Q: The target is a MazG nucleotide pyrophosphohydrolase domain-containing protein from Pseudomonadota.

Target sequence: MQNANNANIENGRFSNGLSDAQAERLALLSEEMGEAVQAVGKILRHGYASVHPDAPEAGNNRVRLIHELGDVLAVIQLIKDAGDLDVGELELAKLDKLRRIGRYLHHQSVSSCWLT

Starting minibinder: GRARARDADDIDDQIRRFIAILSAANISDPAIRASLEAAAAWVKRSFAEFRADLGGRLSPRERRAILRKFRRYIRILEDFLR

Structure prediction before any mutation:
Amino acid sequence: MQNANNANIENGRFSNGLSDAQAERLALLSEEMGEAVQAVGKILRHGYASVHPDAPEAGNNRVRLIHELGDVLAVIQLIKDAGDLDVGELELAKLDKLRRIGRYLHHQSVSSCWLT
Amino acid sequence: GRARARDADDIDDQIRRFIAILSAANISDPAIRASLEAAAAWVKRSFAEFRADLGGRLSPRERRAILRKFRRYIRILEDFLR
Repeated sequence: MQNANNANIENGRFSNGLSDAQAERLALLSEEMGEAVQAVGKILRHGYASVHPDAPEAGNNRVRLIHELGDVLAVIQLIKDAGDLDVGELELAKLDKLRRIGRYLHHQSVSSCWLT
Repeated sequence: GRARARDADDIDDQIRRFIAILSAANISDPAIRASLEAAAAWVKRSFAEFRADLGGRLSPRERRAILRKFRRYIRILEDFLR
């Protein structure tokens, strides 16, 4: 009898190796980042001050973007607190982007000195 | 070899020097200071782990690549103090 194993001998073993809690945090991050992308798209098409006609009391596109980015920040904090990612390594990646970002932008003033 | 050990000592010295400079620096943005402190601590910890756990098992090419990576990390940090 040749090895009759399919790609799934230990059904849990070909999973991505995430715990339920880890997968939940990533699903939340993906969801909130998707909503933020949609909010940015609305602003790029219609401006910050535009209001959705079907929900005028929800506020304008600026308010929506603030809420969606706040949700992203909250989920990033949840990921950091859980220890999924090393906080220092994440901060280094952020600093690297900040250091490099001014080189590729056309409409931004970027600080070149952080000392007082 | 001997040249490789000296390079690792140099990186350790650079990390310690950066942390001392950061400790004494006045940084106008407290969020940037917090980021630099967290990142420097990670670089220090990660380099110590490299020296303790993996440095002896790597080819000379692999070791050079990792040392270049840590030099890049230090450069990123130092750019904020210029």

A: All structures and outcomes here are computed predictions, with no measurements behind them.

Q: What happens with F80M in the binder? F80, in helix 3, lies against the target's L95, L98, R99 and W114.

A: The modelled interface deteriorates sharply. Methionine still reaches L95, R99 and W114 but loses L98. A flexible chain probably fills this space less well than a broad aromatic ring. The starting design remains the template, the best design so far, on which each mutant is built.

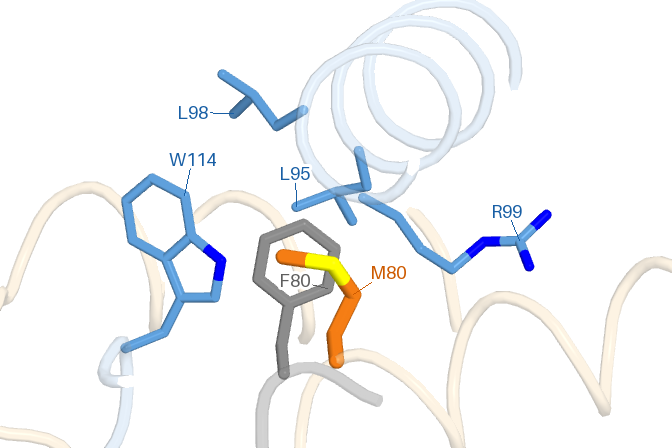
F80M beside target L95, L98, R99 and W114, with the old side chain gray, the new one orange and target residues blue. Throughout, dashed lines are the polar contacts of just the one model drawn; the description keeps to bonds found in a majority of the models.

Q: What about R72Y+F80Y? Binder R72, also in helix 3, forms a salt bridge with target D96 and sits near the target's positive R99.

A: This mutant is predicted to bind more tightly and becomes the template. Y72 rests against D96 and hydrogen-bonds to D96 and R99. Y80 touches target L95, R99 and W114 and hydrogen-bonds to the backbone of L95 and R99. Relief of charge repulsion and the new hydrogen bonds may both help, though neither swap can be credited alone.

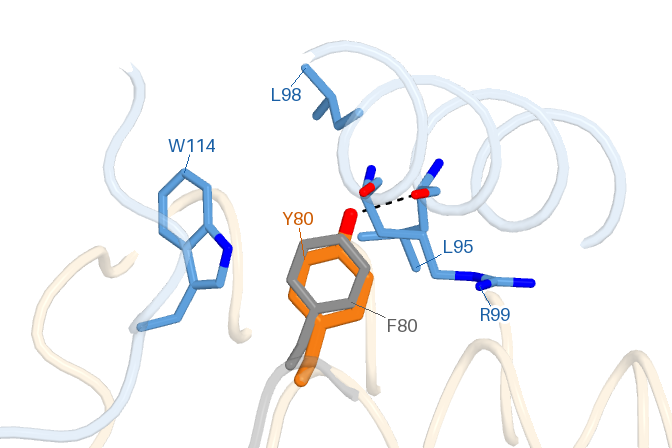
F80Y with target L95, L98, R99 and W114.

Q: And R82Q? The binder's terminal R82 only grazes target C113 and L115.

A: It is predicted to be neutral, so the template keeps R82. Glutamine makes no lasting contact, and binder S28 comes away from target T116. Those contacts apparently contribute little in this template.

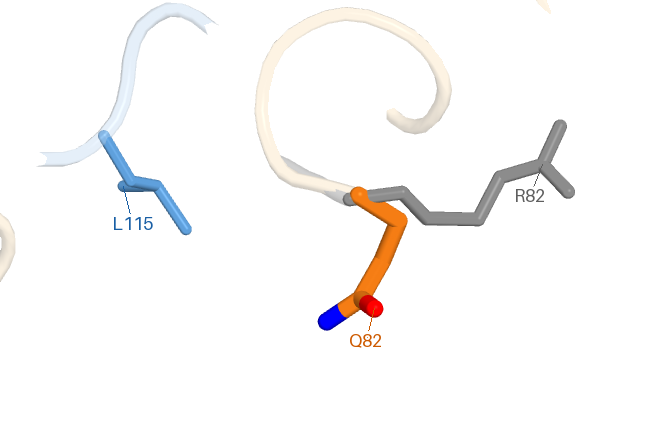
R82Q with target L115.

Q: Binder Y73, in helix 3, leans on target L92. How does Y73E fare?

A: The prediction is essentially unchanged, and Y73 stays. Glutamate also touches L92, presumably through its methylene groups, which suggests that this contact does not require a ring.

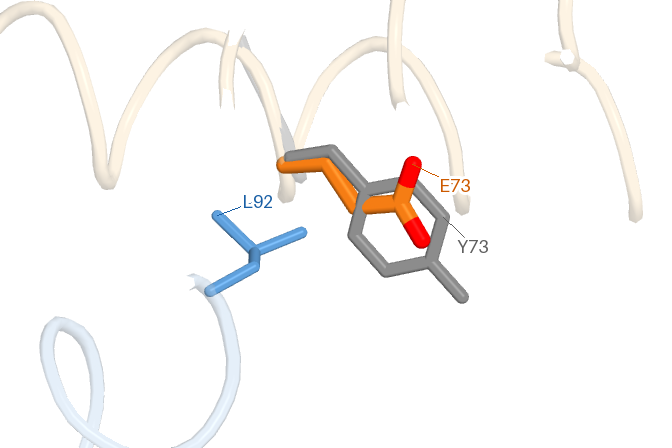
Y73E with target L92.

Q: What does W42R+Y73L do? Binder W42, in helix 2, covers target D86, G88 and E89, and shares L92 with Y73.

A: It comes out far behind in the prediction and is dropped. No reliable binding position emerges, so the new contacts are unknown. Since position 73 tolerates glutamate, losing the broad tryptophan surface is the likelier cause, but W42R is not tested separately.

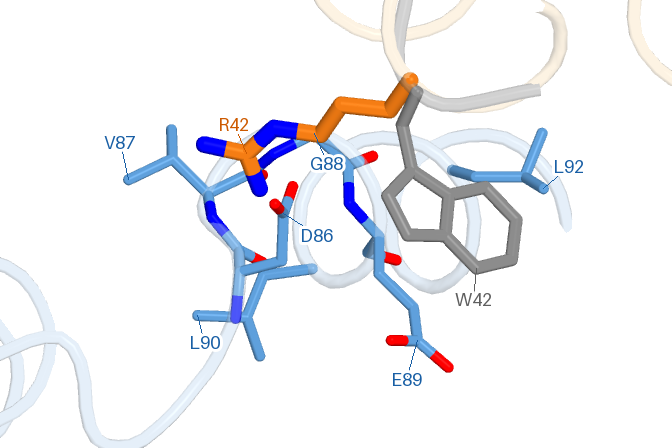
W42R, with the mutant overlaid on the template's pose, beside target D86, V87, G88, E89, L90 and L92.

Q: How about N26L? In the template, this binder loop residue just brushes target L115 and T116.

A: Affinity is expected to stay about the same, and the swap is not kept. L26 hydrogen-bonds to T116 through its backbone. Such bonding needs no particular side chain, which may be why leucine brings no advantage.

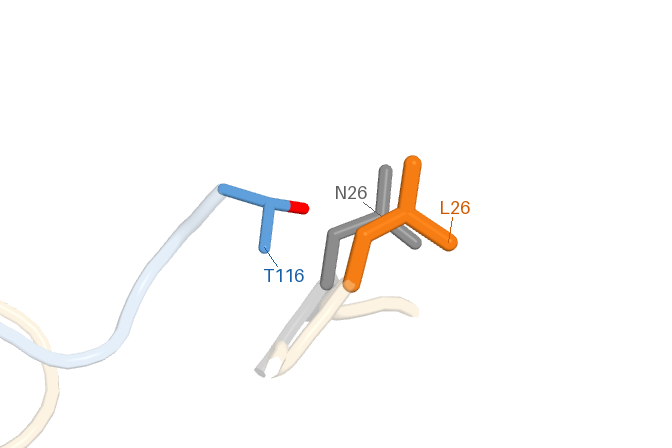
N26L with target T116.

Q: Binder R45, in helix 2, forms a salt bridge with target D86. What follows from R45I?

A: It is predicted to be strongly deleterious, so R45 stays. The binder can no longer be placed on the target with confidence. Isoleucine is short and uncharged and cannot pair with aspartate, so the salt bridge is probably an important anchor.

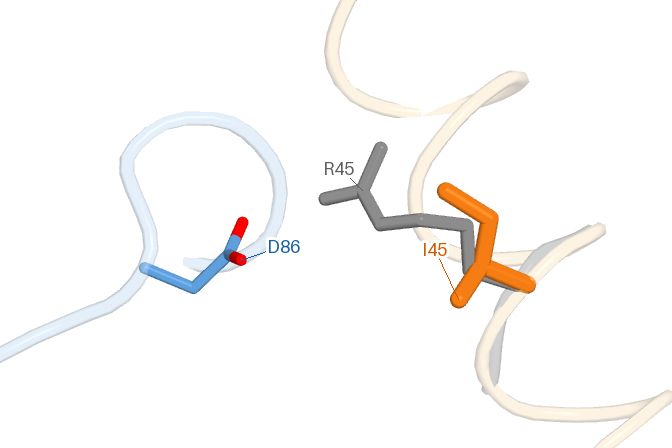
R45I, with the mutant overlaid on the template's pose, beside target D86.

Q: What about D29F+L36D? The binder's loop residue D29 skims target W114, while L36 in helix 2 sits against target L95.

A: The pair is expected to reduce affinity greatly and is discarded. The prediction gives no trustworthy arrangement of the complex. Pressing a charged aspartate against L95 is plausibly costly, because it must shed water without gaining a polar partner, although D29F may also contribute.

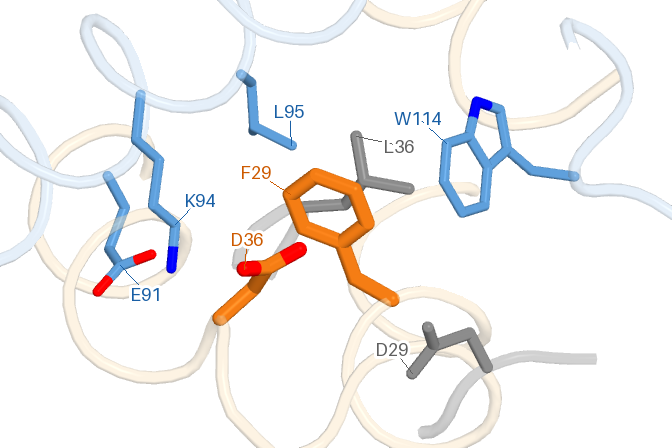
D29F+L36D, overlaid on the template's pose, with target E91, K94, L95 and W114.

Q: Returning to binder R82 and its faint contact with target C113 and L115, what does R82H do?

A: It comes out level in the prediction, leaving the template as it is. Histidine only brushes target S112 and L115. As with glutamine, the terminal side chain seems too loosely engaged here to matter.

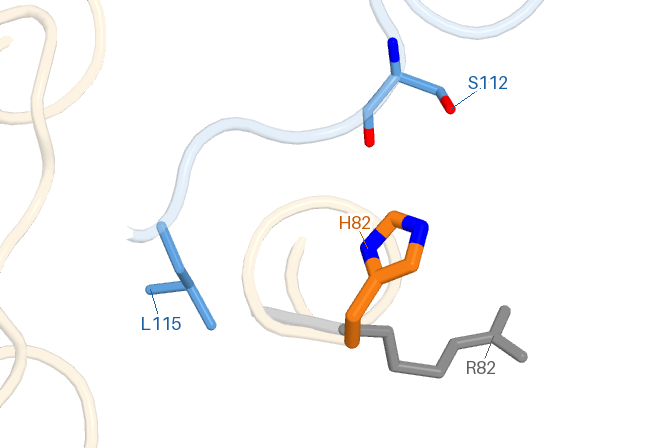
R82H with target S112 and L115.

Q: And R45K+I76R? Binder R45 pairs with target D86, and I76 in helix 3 nestles among target L92, L95, D96 and R99.

A: This mutant is predicted to bind much more weakly and is set aside. Its placement is too uncertain to show contacts. Arginine at 76 would bring a long, charged chain beside the leucines and the positive R99. Lysine at 45 keeps the charge but has less reach and a different hydrogen-bonding geometry. Either could be responsible.

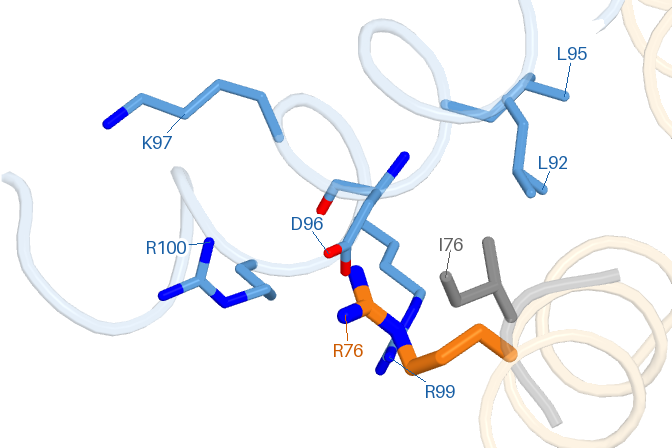
I76R, with the mutant overlaid on the template's pose, beside target L92, L95, D96, K97, R99 and R100.

Q: Binder I27, in the loop before helix 2, makes only glancing contact with target W114 and L115. What happens with I27Y?

A: The modelled interface improves, and this mutant becomes the template. Y27 settles against W114 and L115. Binder R82 now hydrogen-bonds to the backbone of target S112 and bonds backbone to backbone with W114 and L115, while binder S28 gives up its hydrogen bonding to W114 and its contact with T116. The larger ring probably helps seat the target's terminal loop in a new arrangement.

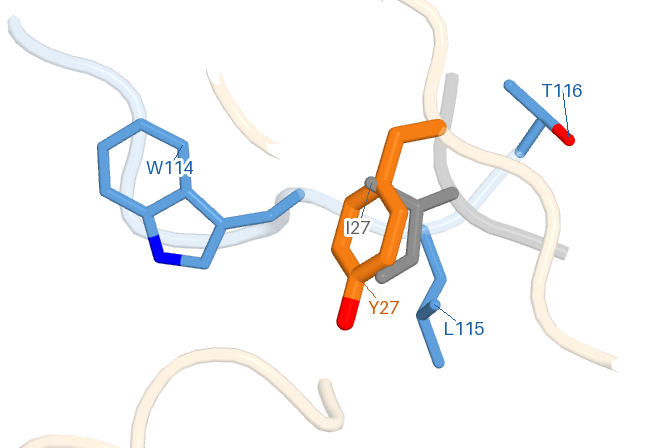
I27Y with target W114, L115 and T116.

Q: In this template, the backbone of binder N26 hydrogen-bonds to target T116. How does N26R fare?

A: The swap is predicted to be neutral, and N26 remains. Arginine makes the same backbone bonds. Together with the leucine result, this suggests that side-chain identity matters little at position 26.

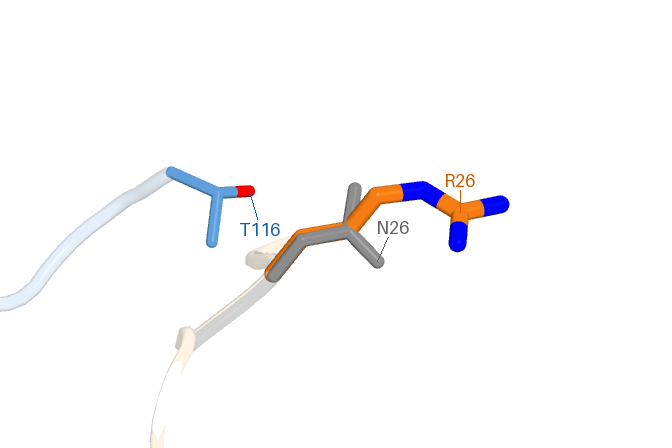
N26R with target T116.

Q: What about Y73P+R82V? Binder Y73 touches target L92, and R82 bonds to the backbone of target S112, W114 and L115.

A: A large loss of affinity is predicted, so neither swap is kept. P73 still touches L92, but V82 has no stable contact. Binder N26 also loses its bonds to target T116, and Y27 leaves W114. Proline lacks a backbone NH and may distort helix 3, while valine may disturb the pairing at the terminus. Their shares cannot be separated.

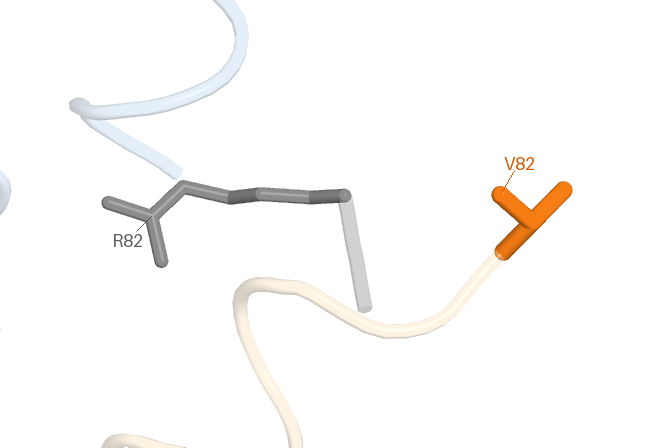
R82V, with the template binder overlaid on the mutant's pose and no target residue near enough to draw.

Q: And D12Q+R82Q? Binder D12, in helix 1, has no regular partner on the target, while R82 has those same backbone bonds.

A: It comes out behind in the prediction, and the template holds. Neither glutamine engages the target steadily, and again binder N26 loses T116 and Y27 loses W114. R82Q is neutral in the earlier template, so arginine may matter only once it engages the target's loop. An indirect effect of D12Q remains possible.

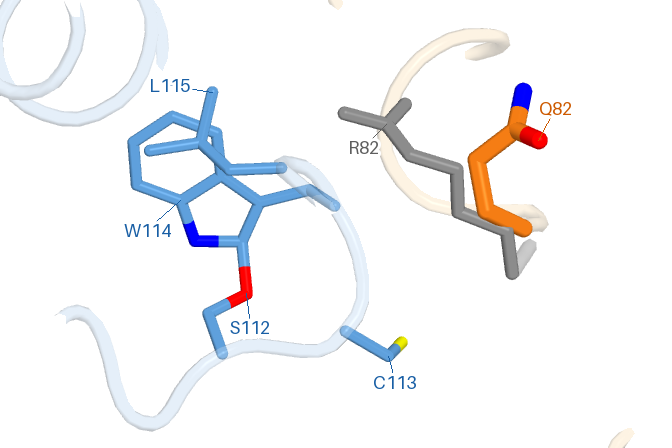
R82Q with target S112, C113, W114 and L115.

Q: What does R45Q+L81E do? Binder R45 has its salt bridge to target D86, and L81, near the binder's end, lightly touches target L115.

A: The modelled interface deteriorates severely, and the mutant is dropped. Neither new residue holds a contact, and the links from binder N26 to T116 and from Y27 to W114 disappear. Losing the salt bridge is a likely cause, consistent with R45I, though a charge near the nonpolar L115 could add to the damage.

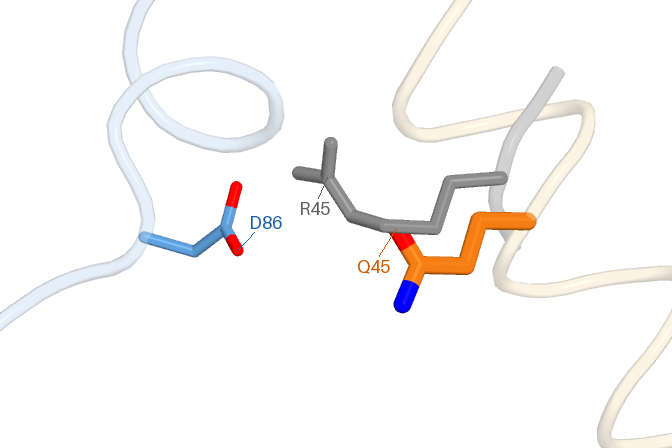
R45Q with target D86.

Q: How about I76V+Y80F? Binder I76 touches target L92, L95, D96 and R99. Y80 lies against L95, R99 and W114 and bonds to the backbone of L95 and R99.

A: The pair is expected to reduce affinity and is not adopted. Both residues keep their packing partners, but F80 lacks the hydrogen bonds, and binder R82 loses its bonds to target S112 and L115. The tyrosine hydroxyl probably helps, though the smaller valine may also fit less snugly.

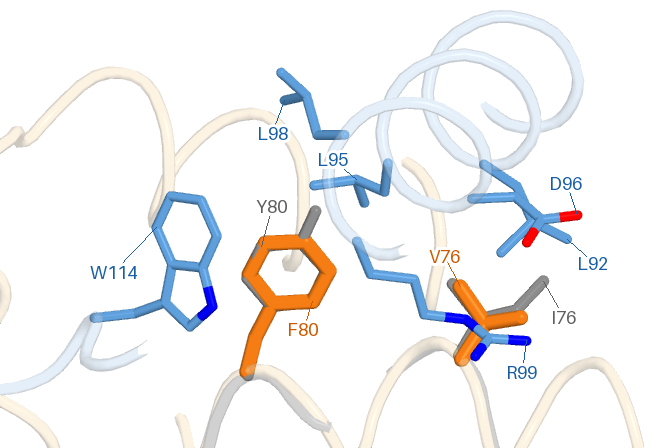
I76V+Y80F with target L92, L95, D96, L98, R99 and W114.

Q: Which design is best overall?

A: The template carrying I27Y+R72Y+F80Y. It comes out far ahead of the starting design in the prediction, with a confidently modelled interface.

Its sequence: GRARARDADDIDDQIRRFIAILSAANYSDPAIRASLEAAAAWVKRSFAEFRADLGGRLSPRERRAILRKFRYYIRILEDYLR

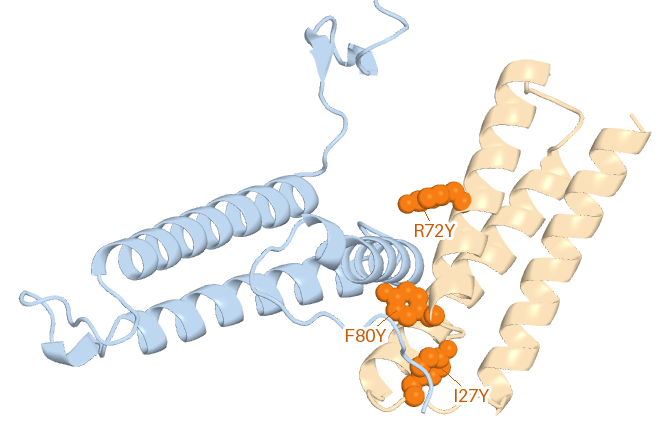
The whole final complex, with the target pale blue, the binder pale orange and side chains that differ from the start as orange spheres.

Q: What does this target want from a binder?

A: The predictions favor nonpolar cover for L92 and L95 on the target's helix, supplied by binder L36, A39, W42, I76 and L77, with an aromatic ring at 80. Polar contacts surround this patch. Binder R45 pairs with target D86, D79 pairs with R99, and S35 hydrogen-bonds to E91 and K94. Tyrosines at 72 and 80, favored as a pair, combine packing with hydrogen bonds.

At the target's terminal loop, the predictions favor binder Y27 against W114 and L115, alongside I32 on W114 and backbone bonding from positions 26 and 82. Position 26 accepts quite different side chains and 73 tolerates glutamate, whereas R82 seems worth keeping once Y27 is present.

The clearest swaps to avoid are R45I, which removes the salt bridge, and methionine in place of the ring at 80. Paired swaps also argue, less directly, against charges at binder positions 36, 42 and 76, and against proline within helix 3.